The binder covers a largely nonpolar surface of a putative alpha-mannosidase from Actinomycetes, where short strands rich in valine and alanine are bordered by loops carrying charged residues. It is a 92-residue minibinder. All structures and outcomes described here are computed, and none has been checked by experiment.

Target sequence: MTGGVAEVAALVAVDRDAVVATAVKPADDGSGDVVVRLHEAHGGRVRATLTADFEVADVTATDLLERPPPETPPYDGRRVALRLRPFELVTLRLRRVRAR

Starting binder sequence: MSLKEKVELYKKEAEKVFRDYLKKRFPGAPGSLELIAYEDAVQIVINVNGKPIVGAHPAESVEDIKRGVLKLLKYIEEGDYDAVQESFAKRR

Predicted structure:
């Protein structure tokens, strides 16, 4: 059917080559949320825009174990605004806007 | 087979796909495509006229890597590339 398993895989794009996404995967809880593990790789402070191939309903950032943190990166549509310190590691949890 | 080995298997095909795309969409422009294996994602680095766009996609198979490359090219083709390039130029 349309939207089968092969179509659940998500692309994220980042507009700075200093930001490296080392993991893109579905969340372990079966929610359909996408988990992205990111770090800054050049040793500098960076601002970047992450763009998902889906509209984002919610964003959570964690530094360990993908647990919900108190801080939420700004987002609009498919875009998430990131600010990373040198070599900072961030895990994002992205919730899709669902048609059903 | 490791993700690094899968990247090496697909690398030449990916370069051909990108060269064909580049010739069609940005004729005469220099460009490159790199694939970089990480534990749980392939990173796809496309450069056109010195302007990078970096995609990341899950990859358990060579077919997943192919899908990631094609999705990133489609993202660029649909006009979002200009918005990403402009955003990149503003972020310093």
């Amino acid at each position: 059917m349309t939207g089968g398993v092969a179509e659940v895989a998500a692309l994220v794009a980042v507009d700075r080559d200093a930001v490296v996404a080392t993991a893109v995967k579905p969340a372990d809880d079966g929610s359909g949320d996408v988990v992205v593990r990111l770090h800054e790789a050049h040793g500098g402070r960076v601002r970047a825009t992450l763009t998902a191939d889906f509209e984002v309903a919610d964003v959570t950032a964690t530094d360990l174990l993908e647990r919900p943190p108190p801080e939420t990166p700004p987002y609009d549509g498919r875009r998430v605004a990131l600010r990373l310190r040198p070599f900072e590691l961030v895990t994002l949890r992205l919730r899709r806007v669902r048609a059903r | 087979m490791s993700l690094k080995e899968k990247v090496e298997l697909y690398k030449k095909e990916a370069e051909k796909v990108f060269r064909d795309y580049l010739k069609k969409r940005f004729p005469g422009a220099p460009g490159s495509l790199e694939l970089i294996a990480y534990e749980d994602a392939v990173q796809i680095v496309i450069n056109v006229n010195g302007k990078p766009i970096v995609g990341a996609h899950p990859a358990e198979s060579v077919e997943d890597i192919k899908r990631g490359v094609l999705k990133l090219l489609k993202y660029i083709e649909e006009g979002d590339y200009d918005a990403v390039q402009e955003s990149f130029a503003k972020r310093r």

In the starting model, binder D40 and A41 form backbone hydrogen bonds with the target segment from T22 to V24, while binder V54 and A56 pair with target V14 and V12, respectively. Binder H57, K71 and L72 gather around target L11. Each variant carries one substitution in the binder and is compared with the template, the best design up to that point.

S87A removes the hydroxyl from a loop serine that has no lasting contact with the target. Predicted binding is essentially unchanged, and the template stays. The alanine also makes no contact, so the hydroxyl appears dispensable.

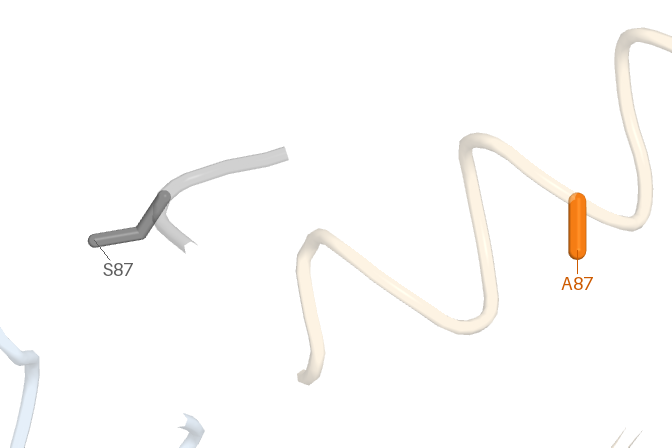
S87A, with no target residue near enough to draw; close-ups show the old side chain in gray, the new one in orange and target residues in blue. The close-ups each come from a single predicted structure, whose polar contacts are dashed; a bond that most other predictions lack is treated as absent in the text.

R91F replaces a loop arginine near the C terminus, also without a stable target contact. The substitution is computed to be neutral. The phenylalanine rests against target P74 and A81, but this peripheral contact apparently adds little.

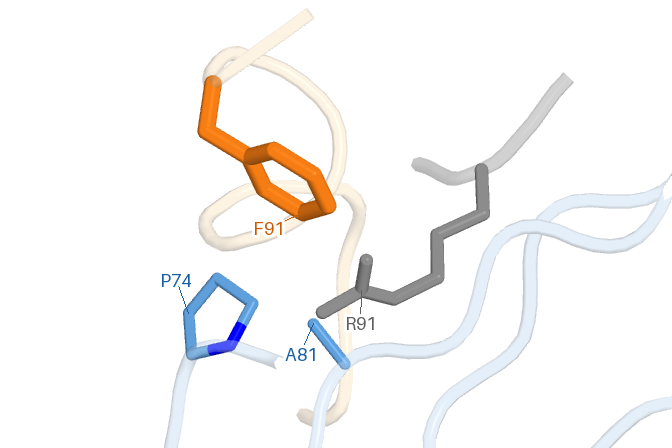
R91F with target P74 and A81.

I53K puts a charge in the binder's third strand, where isoleucine only grazes target V14. The variant is about as good a predicted binder as the template. The lysine does not engage the target. Elsewhere, binder D40 gains a salt bridge to target K25, and binder Y81 reaches target A13 and the V14 backbone, with no net benefit.

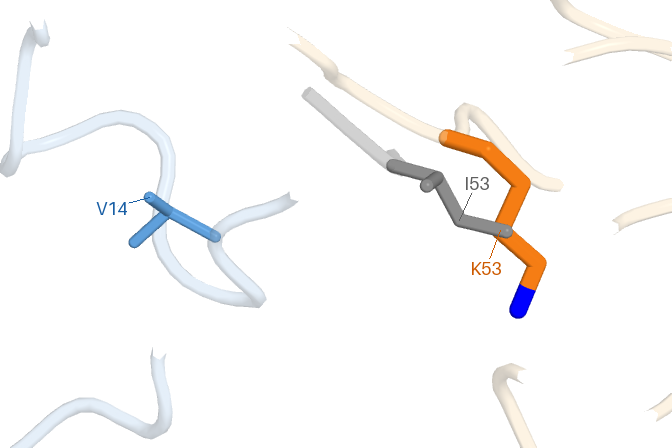
I53K with target V14.

E86G removes an acidic side chain from a loop position that has no regular contact with the target. It is predicted to strengthen binding, and the variant becomes the template. The glycine makes no contact either, so the contacts do not explain the gain; greater backbone freedom or the loss of a negative charge may contribute.

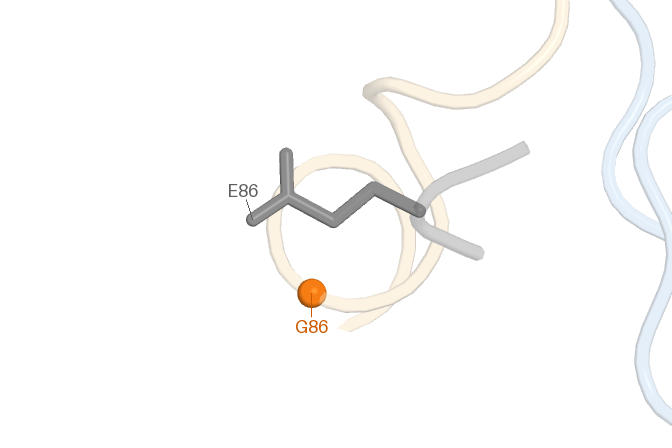
E86G, with no target residue near enough to draw.

V54K alters a third-strand valine that pairs through its backbone with target V14 and lies against target D17. Predicted binding stays level, and the substitution is not kept. The lysine preserves the pairing and hydrogen bonds to the backbone of target R16 and V19. Meanwhile, binder P58 leaves target A9 and binder R91 approaches the like-charged target R16, which may offset the new bonds.

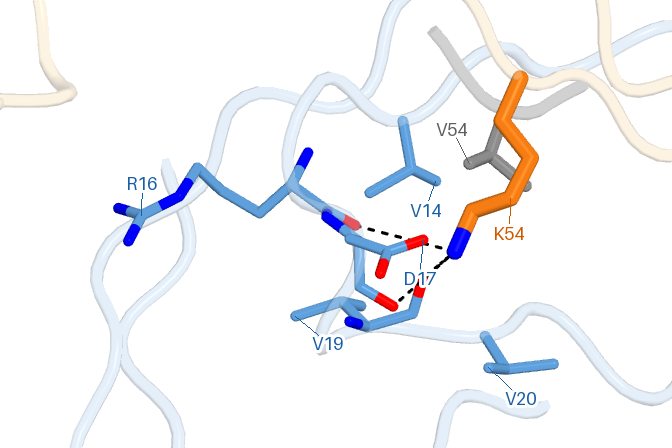
V54K with target V14, R16, D17, V19 and V20.

P52G exchanges a third-strand proline, in only glancing contact with target D15, for glycine. The result is a far poorer predicted binder, which cannot be placed reliably on the target. Since the proline contributes so little directly, its ring probably helps hold the strand in shape for pairing.

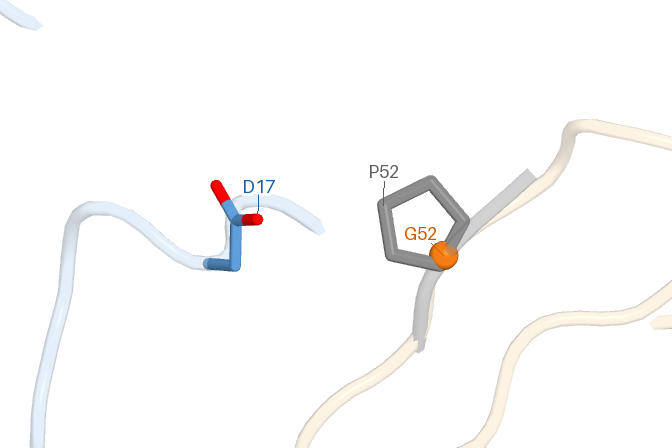
P52G overlaid on the template's pose, with target D17.

D40Y introduces an aromatic ring at a loop aspartate that forms backbone hydrogen bonds with target T22 and V24 and rests on target A23. The computed effect is negligible. Tyrosine retains all these contacts, suggesting that they depend mainly on the backbone. Binder A41 loses its bond to target T22, while binder Y75 gains one to target T51.

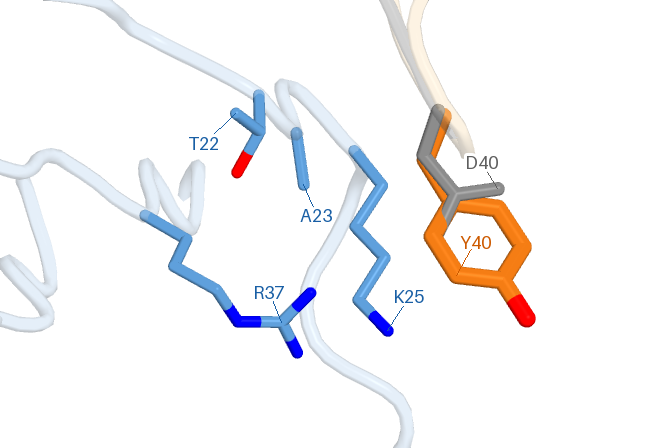
D40Y with target T22, A23, K25 and R37.

H57M changes the third-strand histidine that lies against target L11. The substitution is computed to be favorable and joins E86G in the template. Methionine keeps the L11 contact, and binder A41 now also nestles against target T22. A flexible, nonpolar side chain probably suits the leucine better than a polar imidazole does.

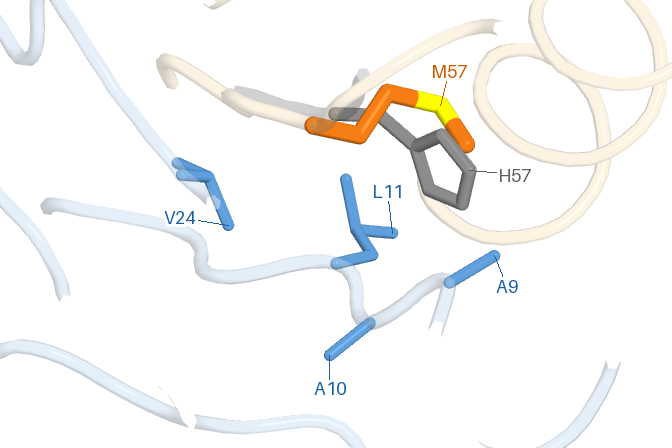
H57M with target A9, A10, L11 and V24.

D40P returns to the aspartate that sits on target A23 and bonds through its backbone to target T22 and V24. It is predicted to weaken binding severely, leaving no dependable model of the complex. Proline has no amide hydrogen to donate and restricts the backbone, so it likely disrupts a pairing that both aspartate and tyrosine can support.

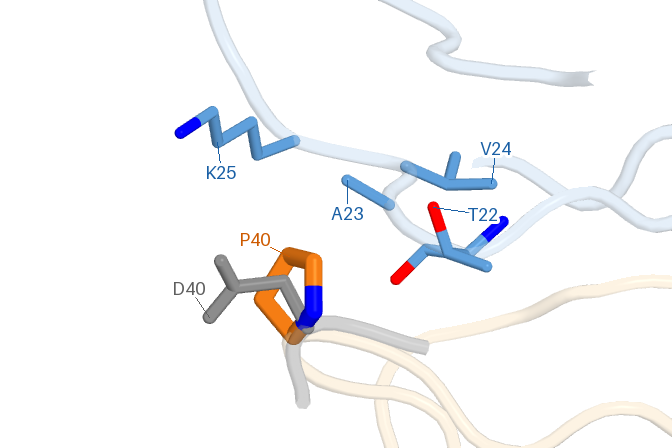
D40P overlaid on the template's pose, with target T22, A23, V24 and K25.

E60N neutralizes a loop glutamate that makes no persistent target contact. The variant and the template are comparable predicted binders. The asparagine likewise stays free of the target. Contacts appear elsewhere, including a salt bridge from binder E39 to target R37, but bring no overall gain.

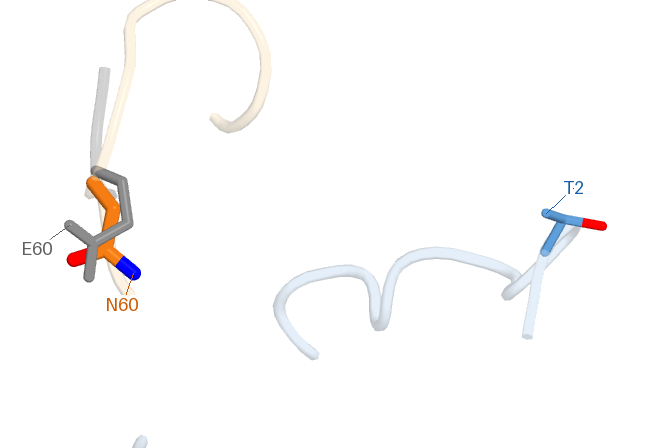
E60N with target T2.

Y75H shortens a tyrosine in the binder's second helix that lies on target A13 and hydrogen bonds to target R78. This is computed to be highly unfavorable, and the binder's placement becomes uncertain. Histidine is smaller and more polar, and plausibly cannot both cover the alanine and reach the arginine.

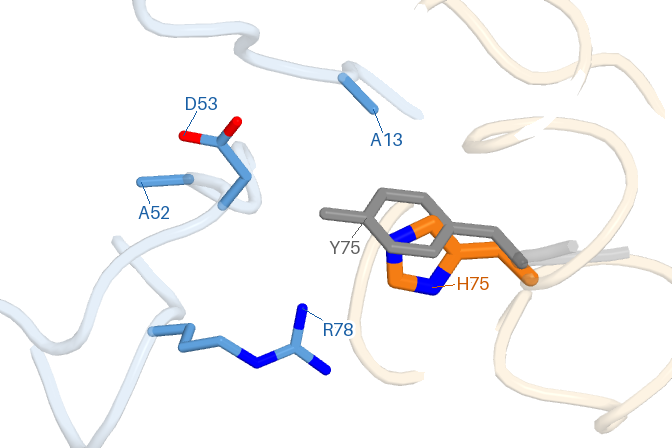
Y75H overlaid on the template's pose, with target A13, A52, D53 and R78.

V84W enlarges a third-helix valine that touches target T49. Little changes in predicted binding. The tryptophan lies against target T51 instead, and binder F88 loses contact with target P74. This edge of the interface seems to have room for bulk without rewarding it.

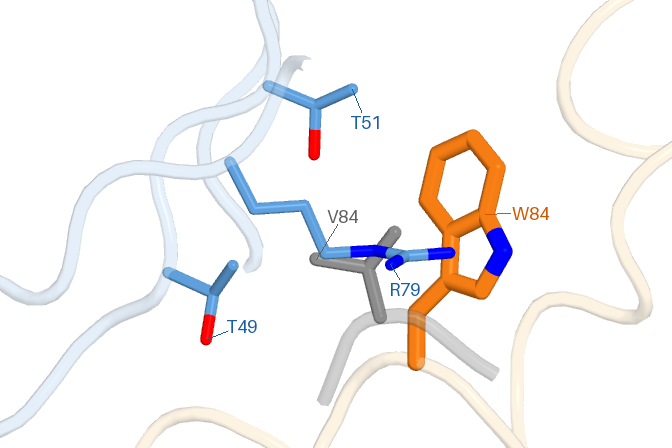
V84W with target T49, T51 and R79.

M57R swaps the methionine against target L11 for arginine. Binding is predicted to weaken sharply. Arginine still touches L11 and adds a hydrogen bond to the backbone of target A9, but binder A41 loses its close fit against target T22, and binder P58 leaves A9. With methionine ahead of histidine and arginine far behind, this site appears to prefer a nonpolar side chain and to accommodate a charge poorly.

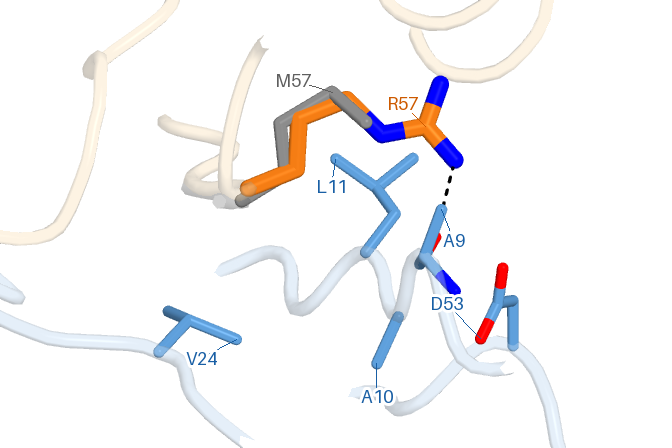
M57R with target A9, A10, L11, V24 and D53.

A56E replaces the third-strand alanine whose backbone pairs with target V12. The variant is a much poorer predicted binder, with no trustworthy binding geometry. The larger side chain would probably be forced into a tight, mostly nonpolar space, where burying a carboxylate carries a further cost.

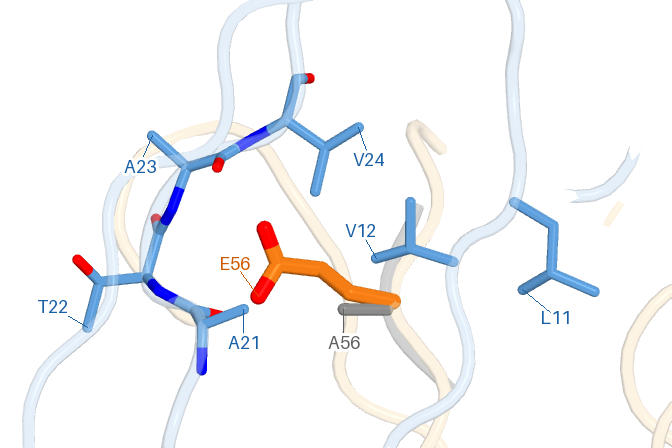
A56E overlaid on the template's pose, with target L11, V12, A21, T22, A23 and V24.

V54K is now made in the template containing M57, where the valine still pairs with target V14 and touches target D17. Here it is computed to be favorable and is carried forward. The lysine retains only the backbone pairing. Around it, binder E39 meets target T22, binder Q43 bonds to the backbone of target A21, and binder D64 reaches target A9. Some contacts lapse, including the bond from binder D40 to target V24. As the same substitution is neutral alongside H57, the benefit seems to depend on context, perhaps through a small resettling of the interface.

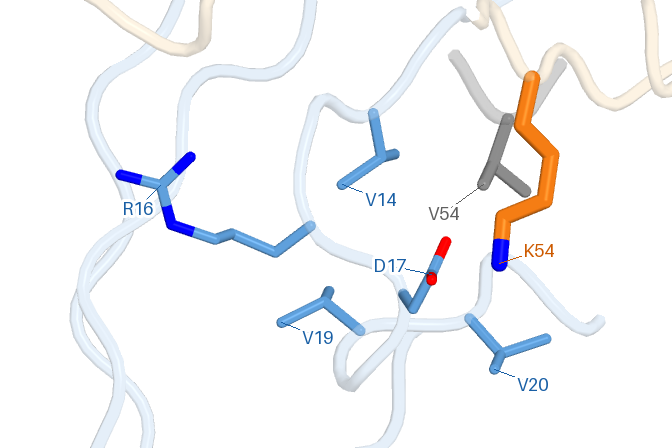
V54K in the M57 template, with target V14, R16, D17, V19 and V20.

A41L enlarges a second-strand alanine that forms a backbone hydrogen bond with target T22 and rests on target A23. It is predicted to weaken binding and is not retained. Leucine touches the target from A21 through V24, but the backbone bond is lost, as is the contact of binder D40 with A23. Its bulk likely holds the strands apart, a cost that new contacts elsewhere do not repay.

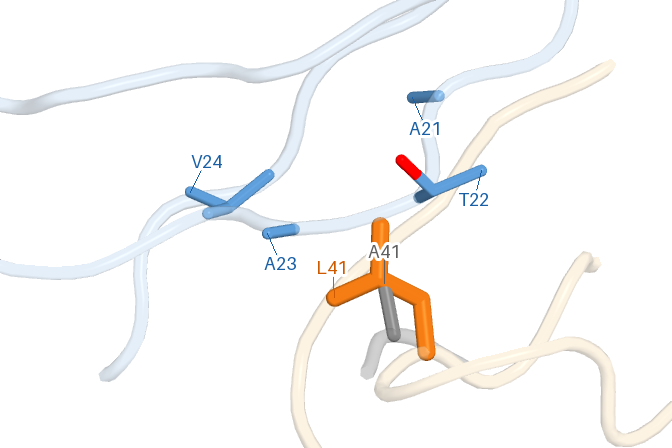
A41L with target A21, T22, A23 and V24.

A56L places a larger, uncharged residue at the alanine paired with target V12. The computed effect is strongly unfavorable. Leucine keeps that pairing and reaches across to target A21 through V24, while binder E39 loses target T22 and binder D40 loses both T22 and A23. It appears to displace the neighboring binder loop. Because glutamate and leucine both fare badly, size is the likely shared cause.

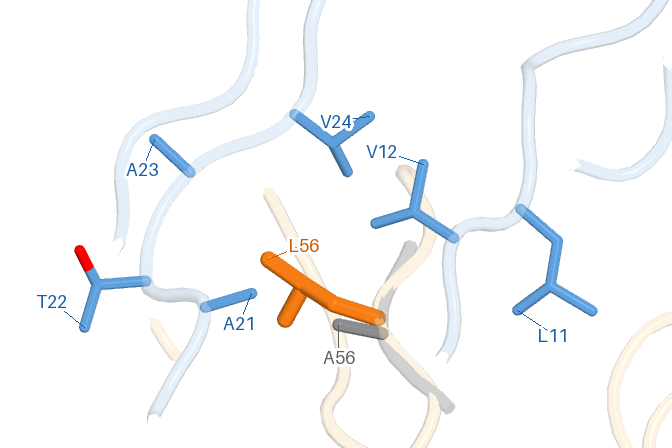
A56L with target L11, V12, A21, T22, A23 and V24.

E39T shortens a loop glutamate that lies along target T22. This variant is a poorer predicted binder than the template. Threonine only brushes T22, and binder Y75 loses its bond to the backbone of target A52, although binder D40 regains its bond to target V24. The short, branched side chain may lack the reach to cover T22.

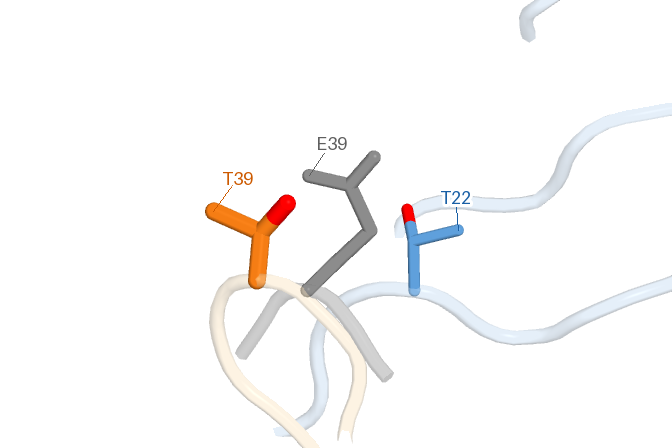
E39T with target T22.

D82E lengthens a third-helix aspartate that has no sustained contact with the target. Predicted binding is much the same, so the template stands. The glutamate makes only marginal contact with target T49 and R79, apparently too little to matter.

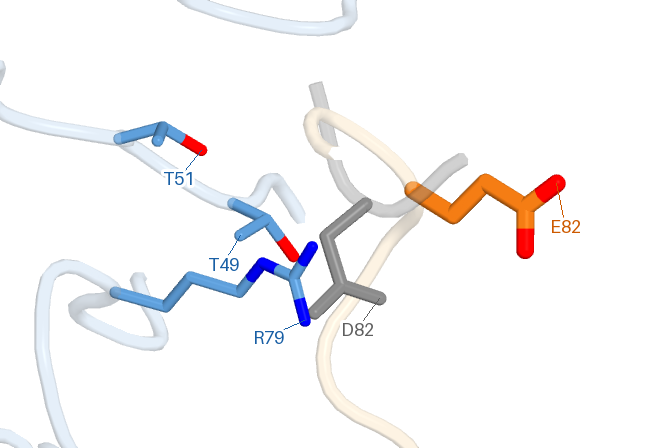
D82E with target T49, T51 and R79.

The best design combines E86G, H57M and V54K. It is a far better predicted binder than the starting design, and its interface is modelled with confidence.

Final binder sequence: MSLKEKVELYKKEAEKVFRDYLKKRFPGAPGSLELIAYEDAVQIVINVNGKPIKGAMPAESVEDIKRGVLKLLKYIEEGDYDAVQGSFAKRR

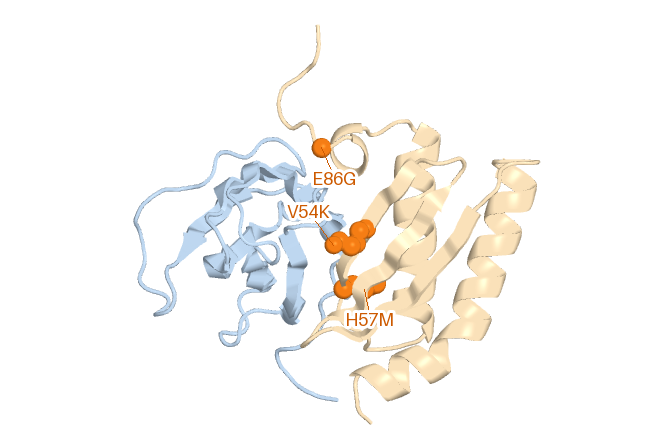
The final complex, with the target in pale blue, the binder in pale orange and side chains that differ from the start as orange spheres.

Against this target, the predictions favor close backbone pairing, with binder positions 40 and 41 at target T22 and positions 54 and 56 at target V14 and V12. Alanine is preferred at binder positions 41 and 56, where larger residues appear to disturb the fit even when they add contacts. Position 40 accepts aspartate or tyrosine but not proline, whereas proline is best retained at 52. Target L11 is best covered by a nonpolar methionine at 57, flanked by binder K71 and L72, and lysine at 54 helps in that background.

The predictions also favor a long side chain at binder position 39 over target T22, tyrosine at 75 within reach of target R78, and glycine at 86. The substitutions tried at positions 53, 60, 82, 84, 87 and 91 make little difference. The main things to avoid are bulk between the paired strands, charge at 56 or 57, shortening the side chains at 39 or 75, and changes likely to distort the pairing backbone.